Designing a minibinder against a HicA-like toxin

The binder covered a largely helical surface on the HicA-like toxin of a HicAB toxin-antitoxin system from Chromatiaceae. On this surface, nonpolar side chains, including a tryptophan and a phenylalanine, lay among many lysines and arginines and a few acids. Every structure here was modeled, and every binding outcome was predicted from those models rather than measured.

Target sequence: MMVSTNPDVRALVRWALKQYPWLCLEPGSKHWRLRSERSQDFTPIPVSPSEFKVVKQLRAQIRRLAQQGRGLIDSKRR

Starting binder, 92 residues: MLEELDPFFAIFARLIRELARAAEAGDATRFERVLDRFDEERAEFYMTLFDILEAAGLSEEEEDRILREQYERVQRYRRRVDRLIERIRAAQ

The binder's second helix ran across target Leu12, Arg14, Trp15 and Lys18 and continued to Val55, Arg59 and Arg63. Its third helix covered target Phe52, Lys53 and Lys56 and reached Pro7 and Asp8. Each step made two replacements in the working design, the best binder found up to then, and was judged against it.

The first step, E44N with E54D, ranked far worse than the starting binder. In the second helix, binder Glu44 had packed against and hydrogen-bonded to target Trp15, while Glu54 had formed salt bridges with target Arg59 and Arg63. Both replacements shortened the side chain by one carbon, perhaps putting those partners out of reach, but the variant could not be placed reliably on the target.

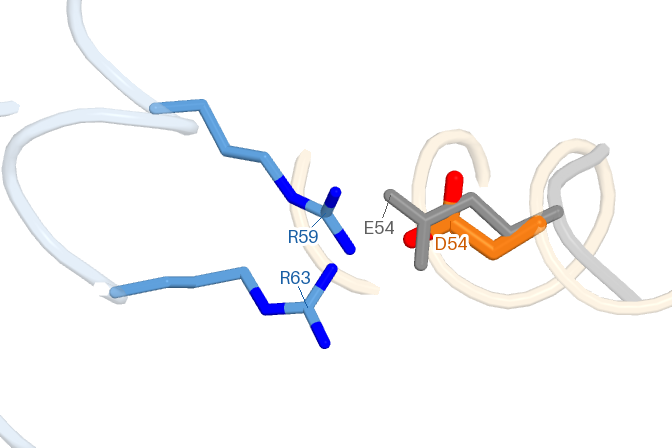
E54D beside target Arg59 and Arg63, overlaid on the earlier pose, with the old side chain gray, the new one orange and target residues blue. The close-ups each come from a single predicted structure, whose polar contacts are dashed; only those that persist from model to model count as bonds in the text.

F50L with E86A was far superior by the score and became the working design. Binder Leu50, in the second helix, lay against target Val55, Lys56 and Arg59, just as the phenylalanine had. Position 86, in the third helix, had no lasting contact before or after, and binder Tyr71 lost two hydrogen bonds. Leucine may have fitted better than a rigid ring, but the contacts did not explain the gain, and neither replacement was tested alone.

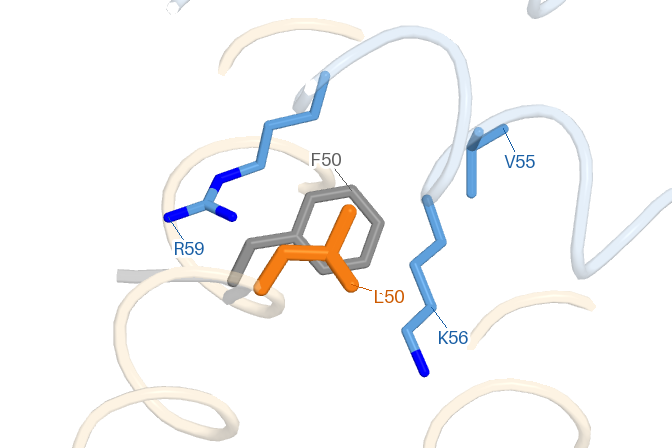
F50L among target Val55, Lys56 and Arg59.

Next came D64V and Q75Y, which were predicted to destabilize the complex greatly. Binder Asp64 had touched target Phe52 and paired with Lys53 and Lys56, and binder Gln75 had hydrogen-bonded to target Asp8. Neither new third-helix residue held a contact. The binder also shifted and lost salt bridges along its second helix, suggesting that the original pair had helped to position it.

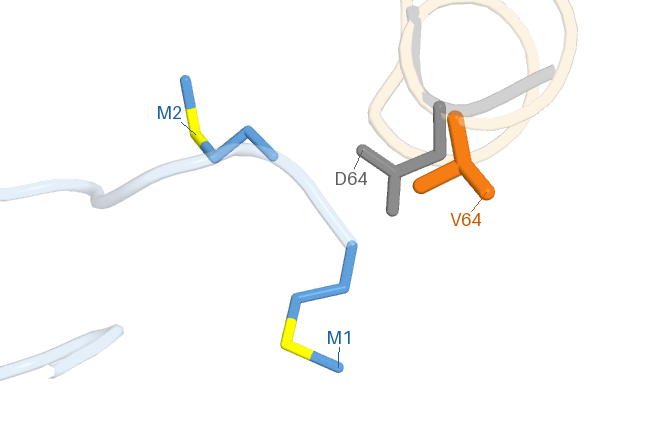
D64V with target Met1 and Met2, the old binder superimposed on the new pose.

The combination of E40D and R42V, both in the second helix, ranked better. Binder Glu40 had paired only with target Lys18, whereas Asp40 engaged Arg14 too. Binder Arg42 had bonded to target Asp8 and the Pro7 backbone, while Val42 merely grazed Asp8. A salt bridge to target Arg14 passed from binder Asp39 to Asp36, and binder Tyr71 gained a hydrogen bond to target Asn6. A better-placed acid or less positive charge near a basic surface could have helped. Both replacements were carried forward.

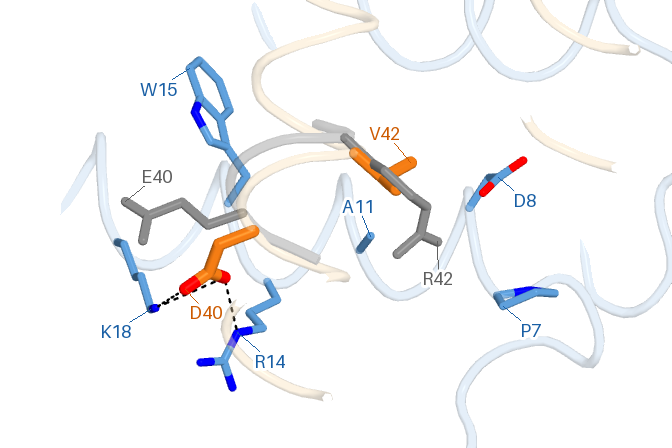
E40D and R42V with target Pro7, Asp8, Arg14 and Lys18 among the residues drawn.

F12I with D36E left the ranking about the same and was not kept. Binder position 12, in the first helix, had no regular partner on the target in either form. At position 36, in the second helix, glutamate preserved aspartate's packing and salt bridge with target Arg14, so either length of acid appeared to serve.

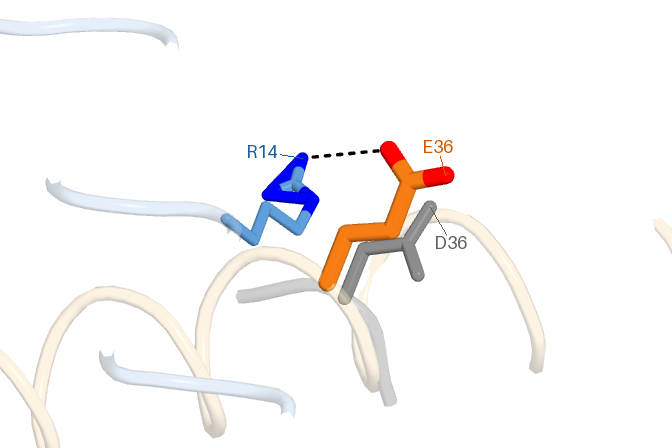
D36E next to target Arg14.

The step combining E44K and L50Q was computed to be highly unfavorable. Binder Lys44 still rested on target Trp15 but lost the hydrogen bond; unlike glutamate, lysine cannot accept one from an indole ring. Binder Gln50 kept contact with target Lys56 and Arg59 but let go of Val55. Added positive charge and a polar amide at a nonpolar contact were both plausible costs.

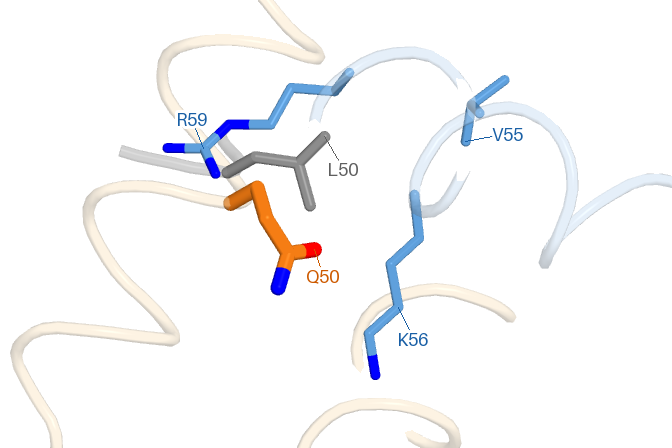
L50Q with target Val55, Lys56 and Arg59.

T29E with D36E came out roughly level with the working design, which stayed in place. Binder position 29, in the second helix, made no persistent contact as threonine or glutamate, and Glu36 again paired with target Arg14. An extra negative charge without a partner seemed to offer little.

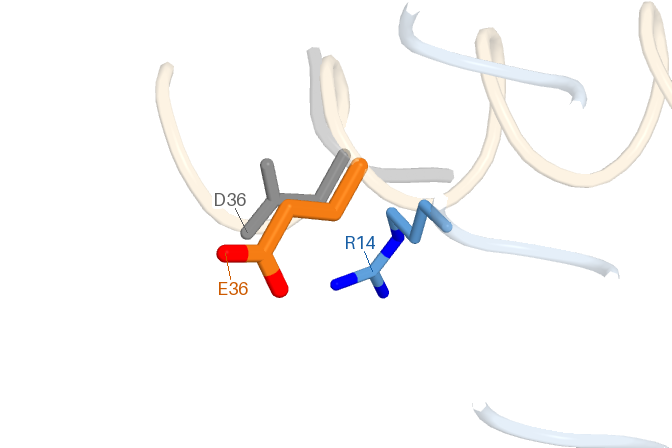
D36E and target Arg14.

Y46F with L50F was far inferior by the score, and no dependable pose emerged. In the second helix, binder Tyr46 had packed against target Asp8 and Val55 and hydrogen-bonded to Asp8. Phenylalanine retained the ring but removed the hydroxyl, while L50F restored the starting residue. The result agreed with a preference for leucine at position 50, although the missing hydroxyl could also have been responsible.

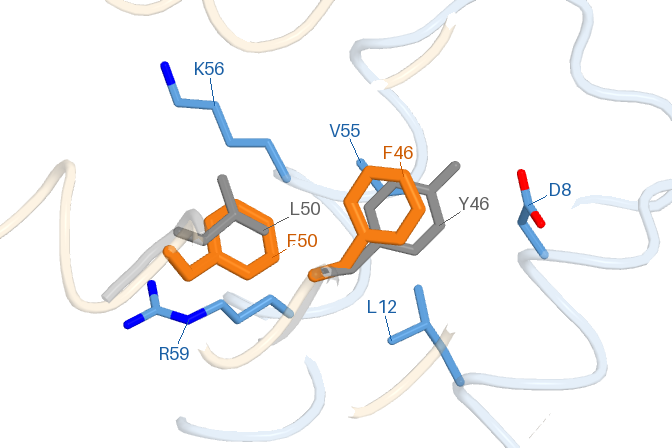
Y46F and L50F overlaid on the earlier pose, with target Asp8, Leu12, Val55, Lys56 and Arg59.

L67F and A91R, both in the third helix, were computed to be about neutral and were set aside. Binder Phe67 covered target Phe52, Val55 and Lys56 as leucine had, and position 91 remained without a stable contact. Elsewhere, binder Glu54 lost its salt bridges while Tyr46 gained packing with target Leu12. The larger ring seemed to be accommodated through an exchange of contacts.

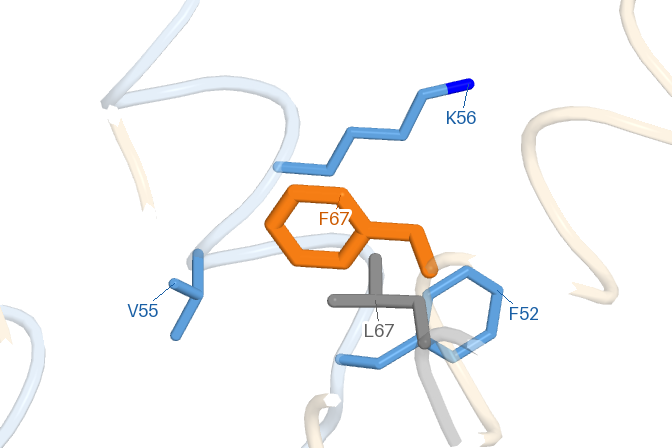
L67F against target Phe52, Val55 and Lys56.

With A43T and E54W, the design ranked much worse, and its placement became uncertain. Binder Ala43, in the second helix, had nestled against target Ala11, Leu12 and Trp15, where a branched threonine may not have fitted. Tryptophan at binder position 54 removed the charge that had paired with target Arg59 and Arg63. Either change could have accounted for the drop.

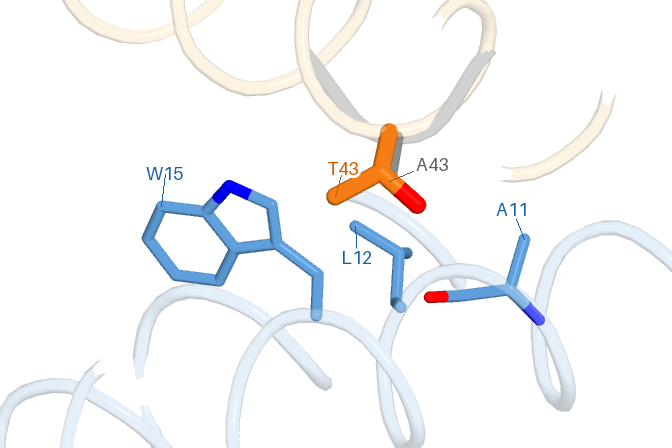
A43T overlaid on the earlier pose, beside target Ala11, Leu12 and Trp15.

D36F with Y71F was predicted to destabilize the complex. Binder Phe36 still lay against target Arg14 and made a backbone hydrogen bond to it, but the salt bridge was gone. In the third helix, binder Phe71 stayed on target Glu51 and Phe52 while losing tyrosine's hydrogen bond to Asn6 and its contact with Val55. The remaining packing apparently did not make up for these losses.

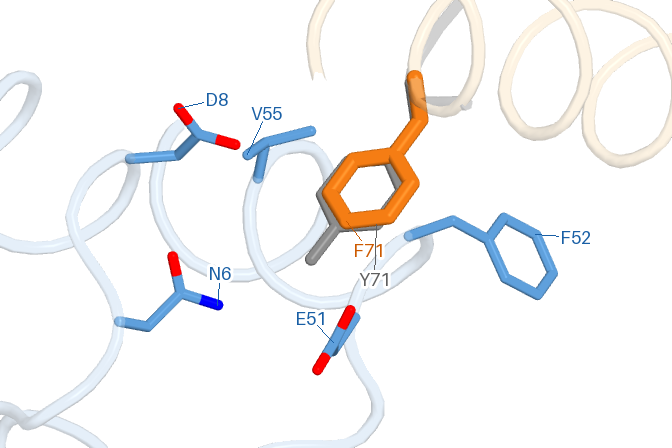
Y71F with target Asn6, Asp8, Glu51, Phe52 and Val55.

The replacements D40R and Y46I were computed to be strongly unfavorable. No trustworthy pose was obtained, leaving only the old contacts as a guide. Arginine reversed the charge of binder Asp40, which had paired with target Arg14 and Lys18, so repulsion was likely. Isoleucine offered neither the ring nor the hydroxyl that binder Tyr46 had presented to target Asp8.

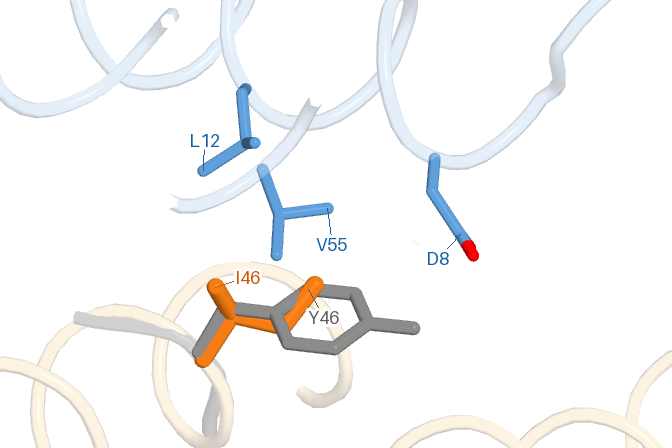
Y46I superimposed on the earlier pose, near target Asp8, Leu12 and Val55.

D36A with Y71M ranked far worse and left the binding arrangement unresolved. Alanine could not reproduce the salt bridge from binder Asp36 to target Arg14. Methionine lacked the hydroxyl and flat ring of binder Tyr71, which had bonded to target Asn6 and covered Glu51, Phe52 and Val55. The fall exceeded that with Phe71, hinting that the ring mattered, although position 36 also differed.

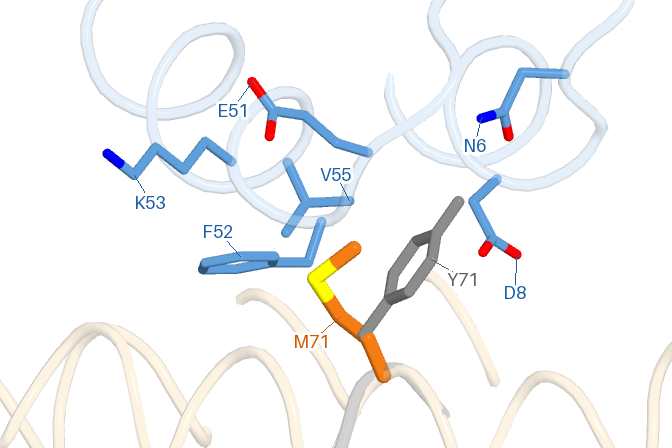
Y71M overlaid on the earlier pose, with target residues including Asn6, Glu51, Phe52 and Val55.

A large destabilization was predicted for D51S with R68P, and the model gave no reliable placement. Binder Asp51, in the second helix, had formed a salt bridge with target Arg59, which neutral serine could not replace. Binder Arg68 had leaned on target Phe52. Proline lacks a backbone amide hydrogen, so it may also have disrupted the third helix.

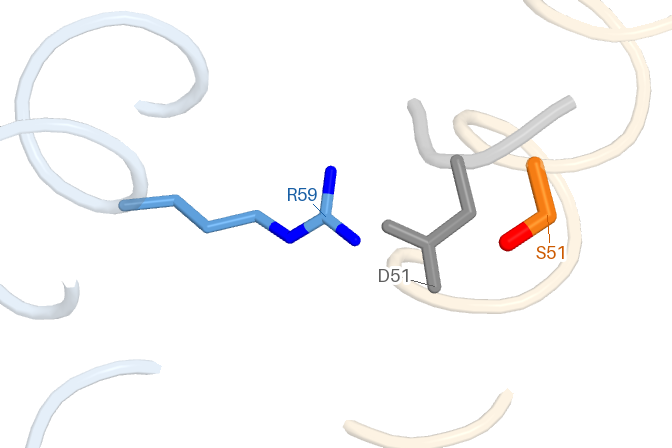
D51S beside target Arg59.

L50Y with E60R proved greatly inferior by the score. Binder Tyr50 retained packing with target Val55, Lys56 and Arg59 and even added a hydrogen bond to the Lys56 backbone. However, binder Glu54, Leu67 and Tyr71 each lost an interaction while other contacts formed, as though the ring had rearranged its surroundings. In the third helix, binder Glu60 had only brushed target Lys56; Arg60 held no contact and may have added repulsion.

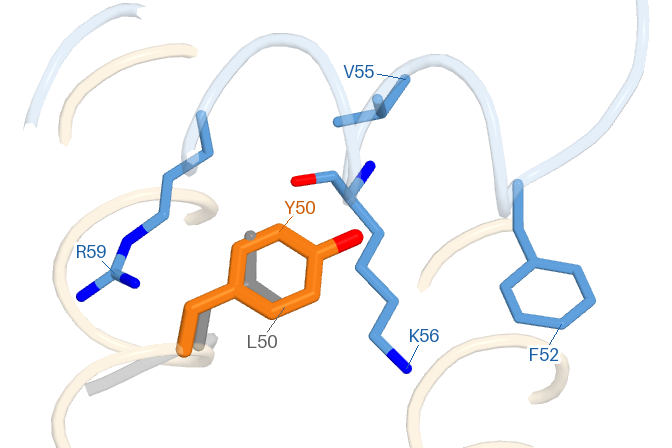
L50Y among target Phe52, Val55, Lys56 and Arg59.

E44V together with D51T ranked much worse. Binder Val44 scarcely reached target Trp15, giving up glutamate's hydrogen bond and close packing. Binder Thr51 hydrogen-bonded to target Arg59 in place of the salt bridge, and the binder moved on the target. Removing two partnered acids from a helix facing a basic surface probably contributed, though their shares could not be separated.

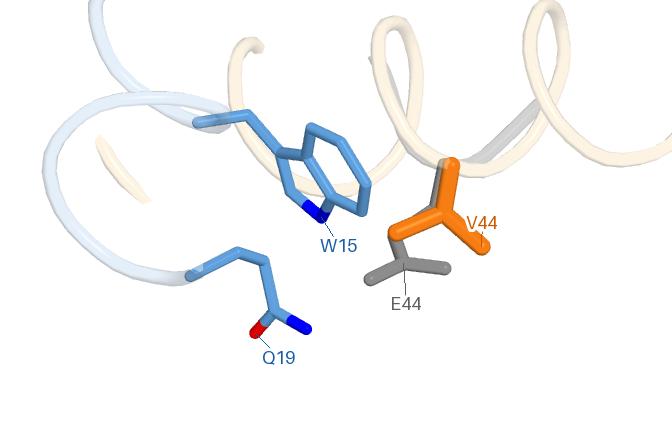
E44V with target Trp15 and Gln19.

D36W with Q75K made no appreciable difference by the score and was not adopted. Binder Trp36 packed against target Arg14 without a salt bridge, and binder Lys75 lost glutamine's hydrogen bond to target Asp8. Both interactions therefore looked dispensable. By inference, the earlier losses involving binder positions 36 and 75 owed more to the accompanying replacements of Tyr71 and Asp64.

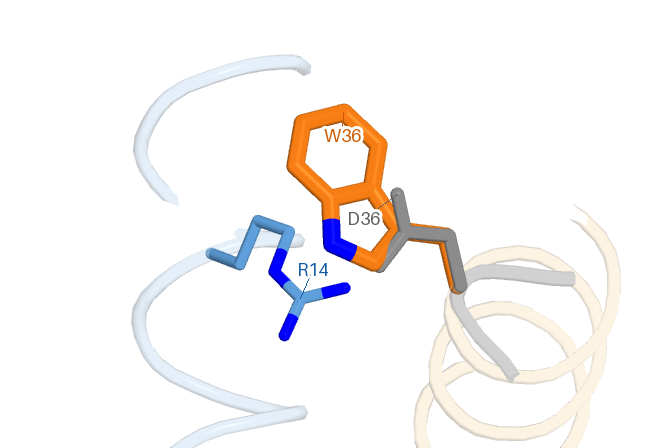
D36W alongside target Arg14.

A43M with E54L was computed to be very unfavorable, with no convincing pose. Methionine probably crowded the space that binder Ala43 had occupied against target Ala11, Leu12 and Trp15, while leucine could not form the salt bridges from binder Glu54 to target Arg59 and Arg63. Because position 43 only ever changed together with 54, its need for a small residue remained an inference.

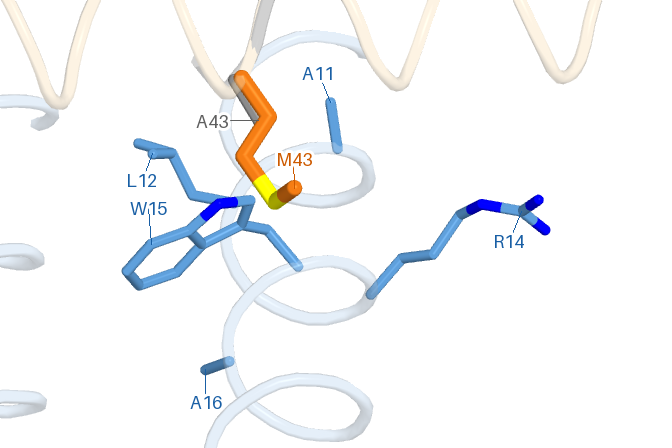
A43M overlaid on the earlier pose, with target Ala11, Leu12, Arg14, Trp15 and Ala16.

The best design overall carried E40D, R42V, F50L and E86A. It ranked far better than the start, and its interface was predicted with confidence.

Final binder: MLEELDPFFAIFARLIRELARAAEAGDATRFERVLDRFDDEVAEFYMTLLDILEAAGLSEEEEDRILREQYERVQRYRRRVDRLIARIRAAQ

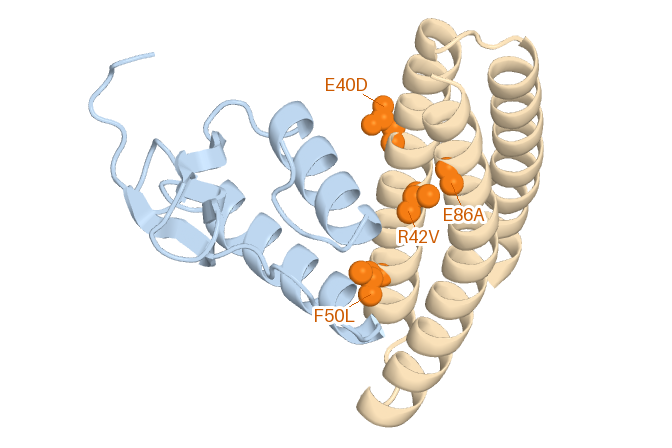
The whole final complex, with the target pale blue, the binder pale orange and side chains that differ from the start as orange spheres.

The predictions favored a closely fitted nonpolar center, although paired replacements left individual contributions uncertain. On the binder, this meant a small Ala43 and a flexible Met47 against target Leu12 and Trp15, leucine at position 50 against target Val55, and leucine or phenylalanine at 67 against target Phe52. Tyrosines at binder positions 46 and 71 combined packing with hydrogen bonds to target Asp8 and Asn6, respectively.

Around that center, the models favored binder acids with specific target partners: Asp40 with Arg14 and Lys18, Glu44 with Trp15, Asp51 with Arg59, Glu54 with Arg59 and Arg63, and Asp64 with Lys53 and Lys56. Binder positions 36 and 75 appeared more forgiving. The predictions argued against neutralizing or reversing those acids, shortening binder residues 44 and 54, enlarging 43, putting an aromatic or polar residue at 50, replacing either tyrosine, or introducing proline into a contacting helix.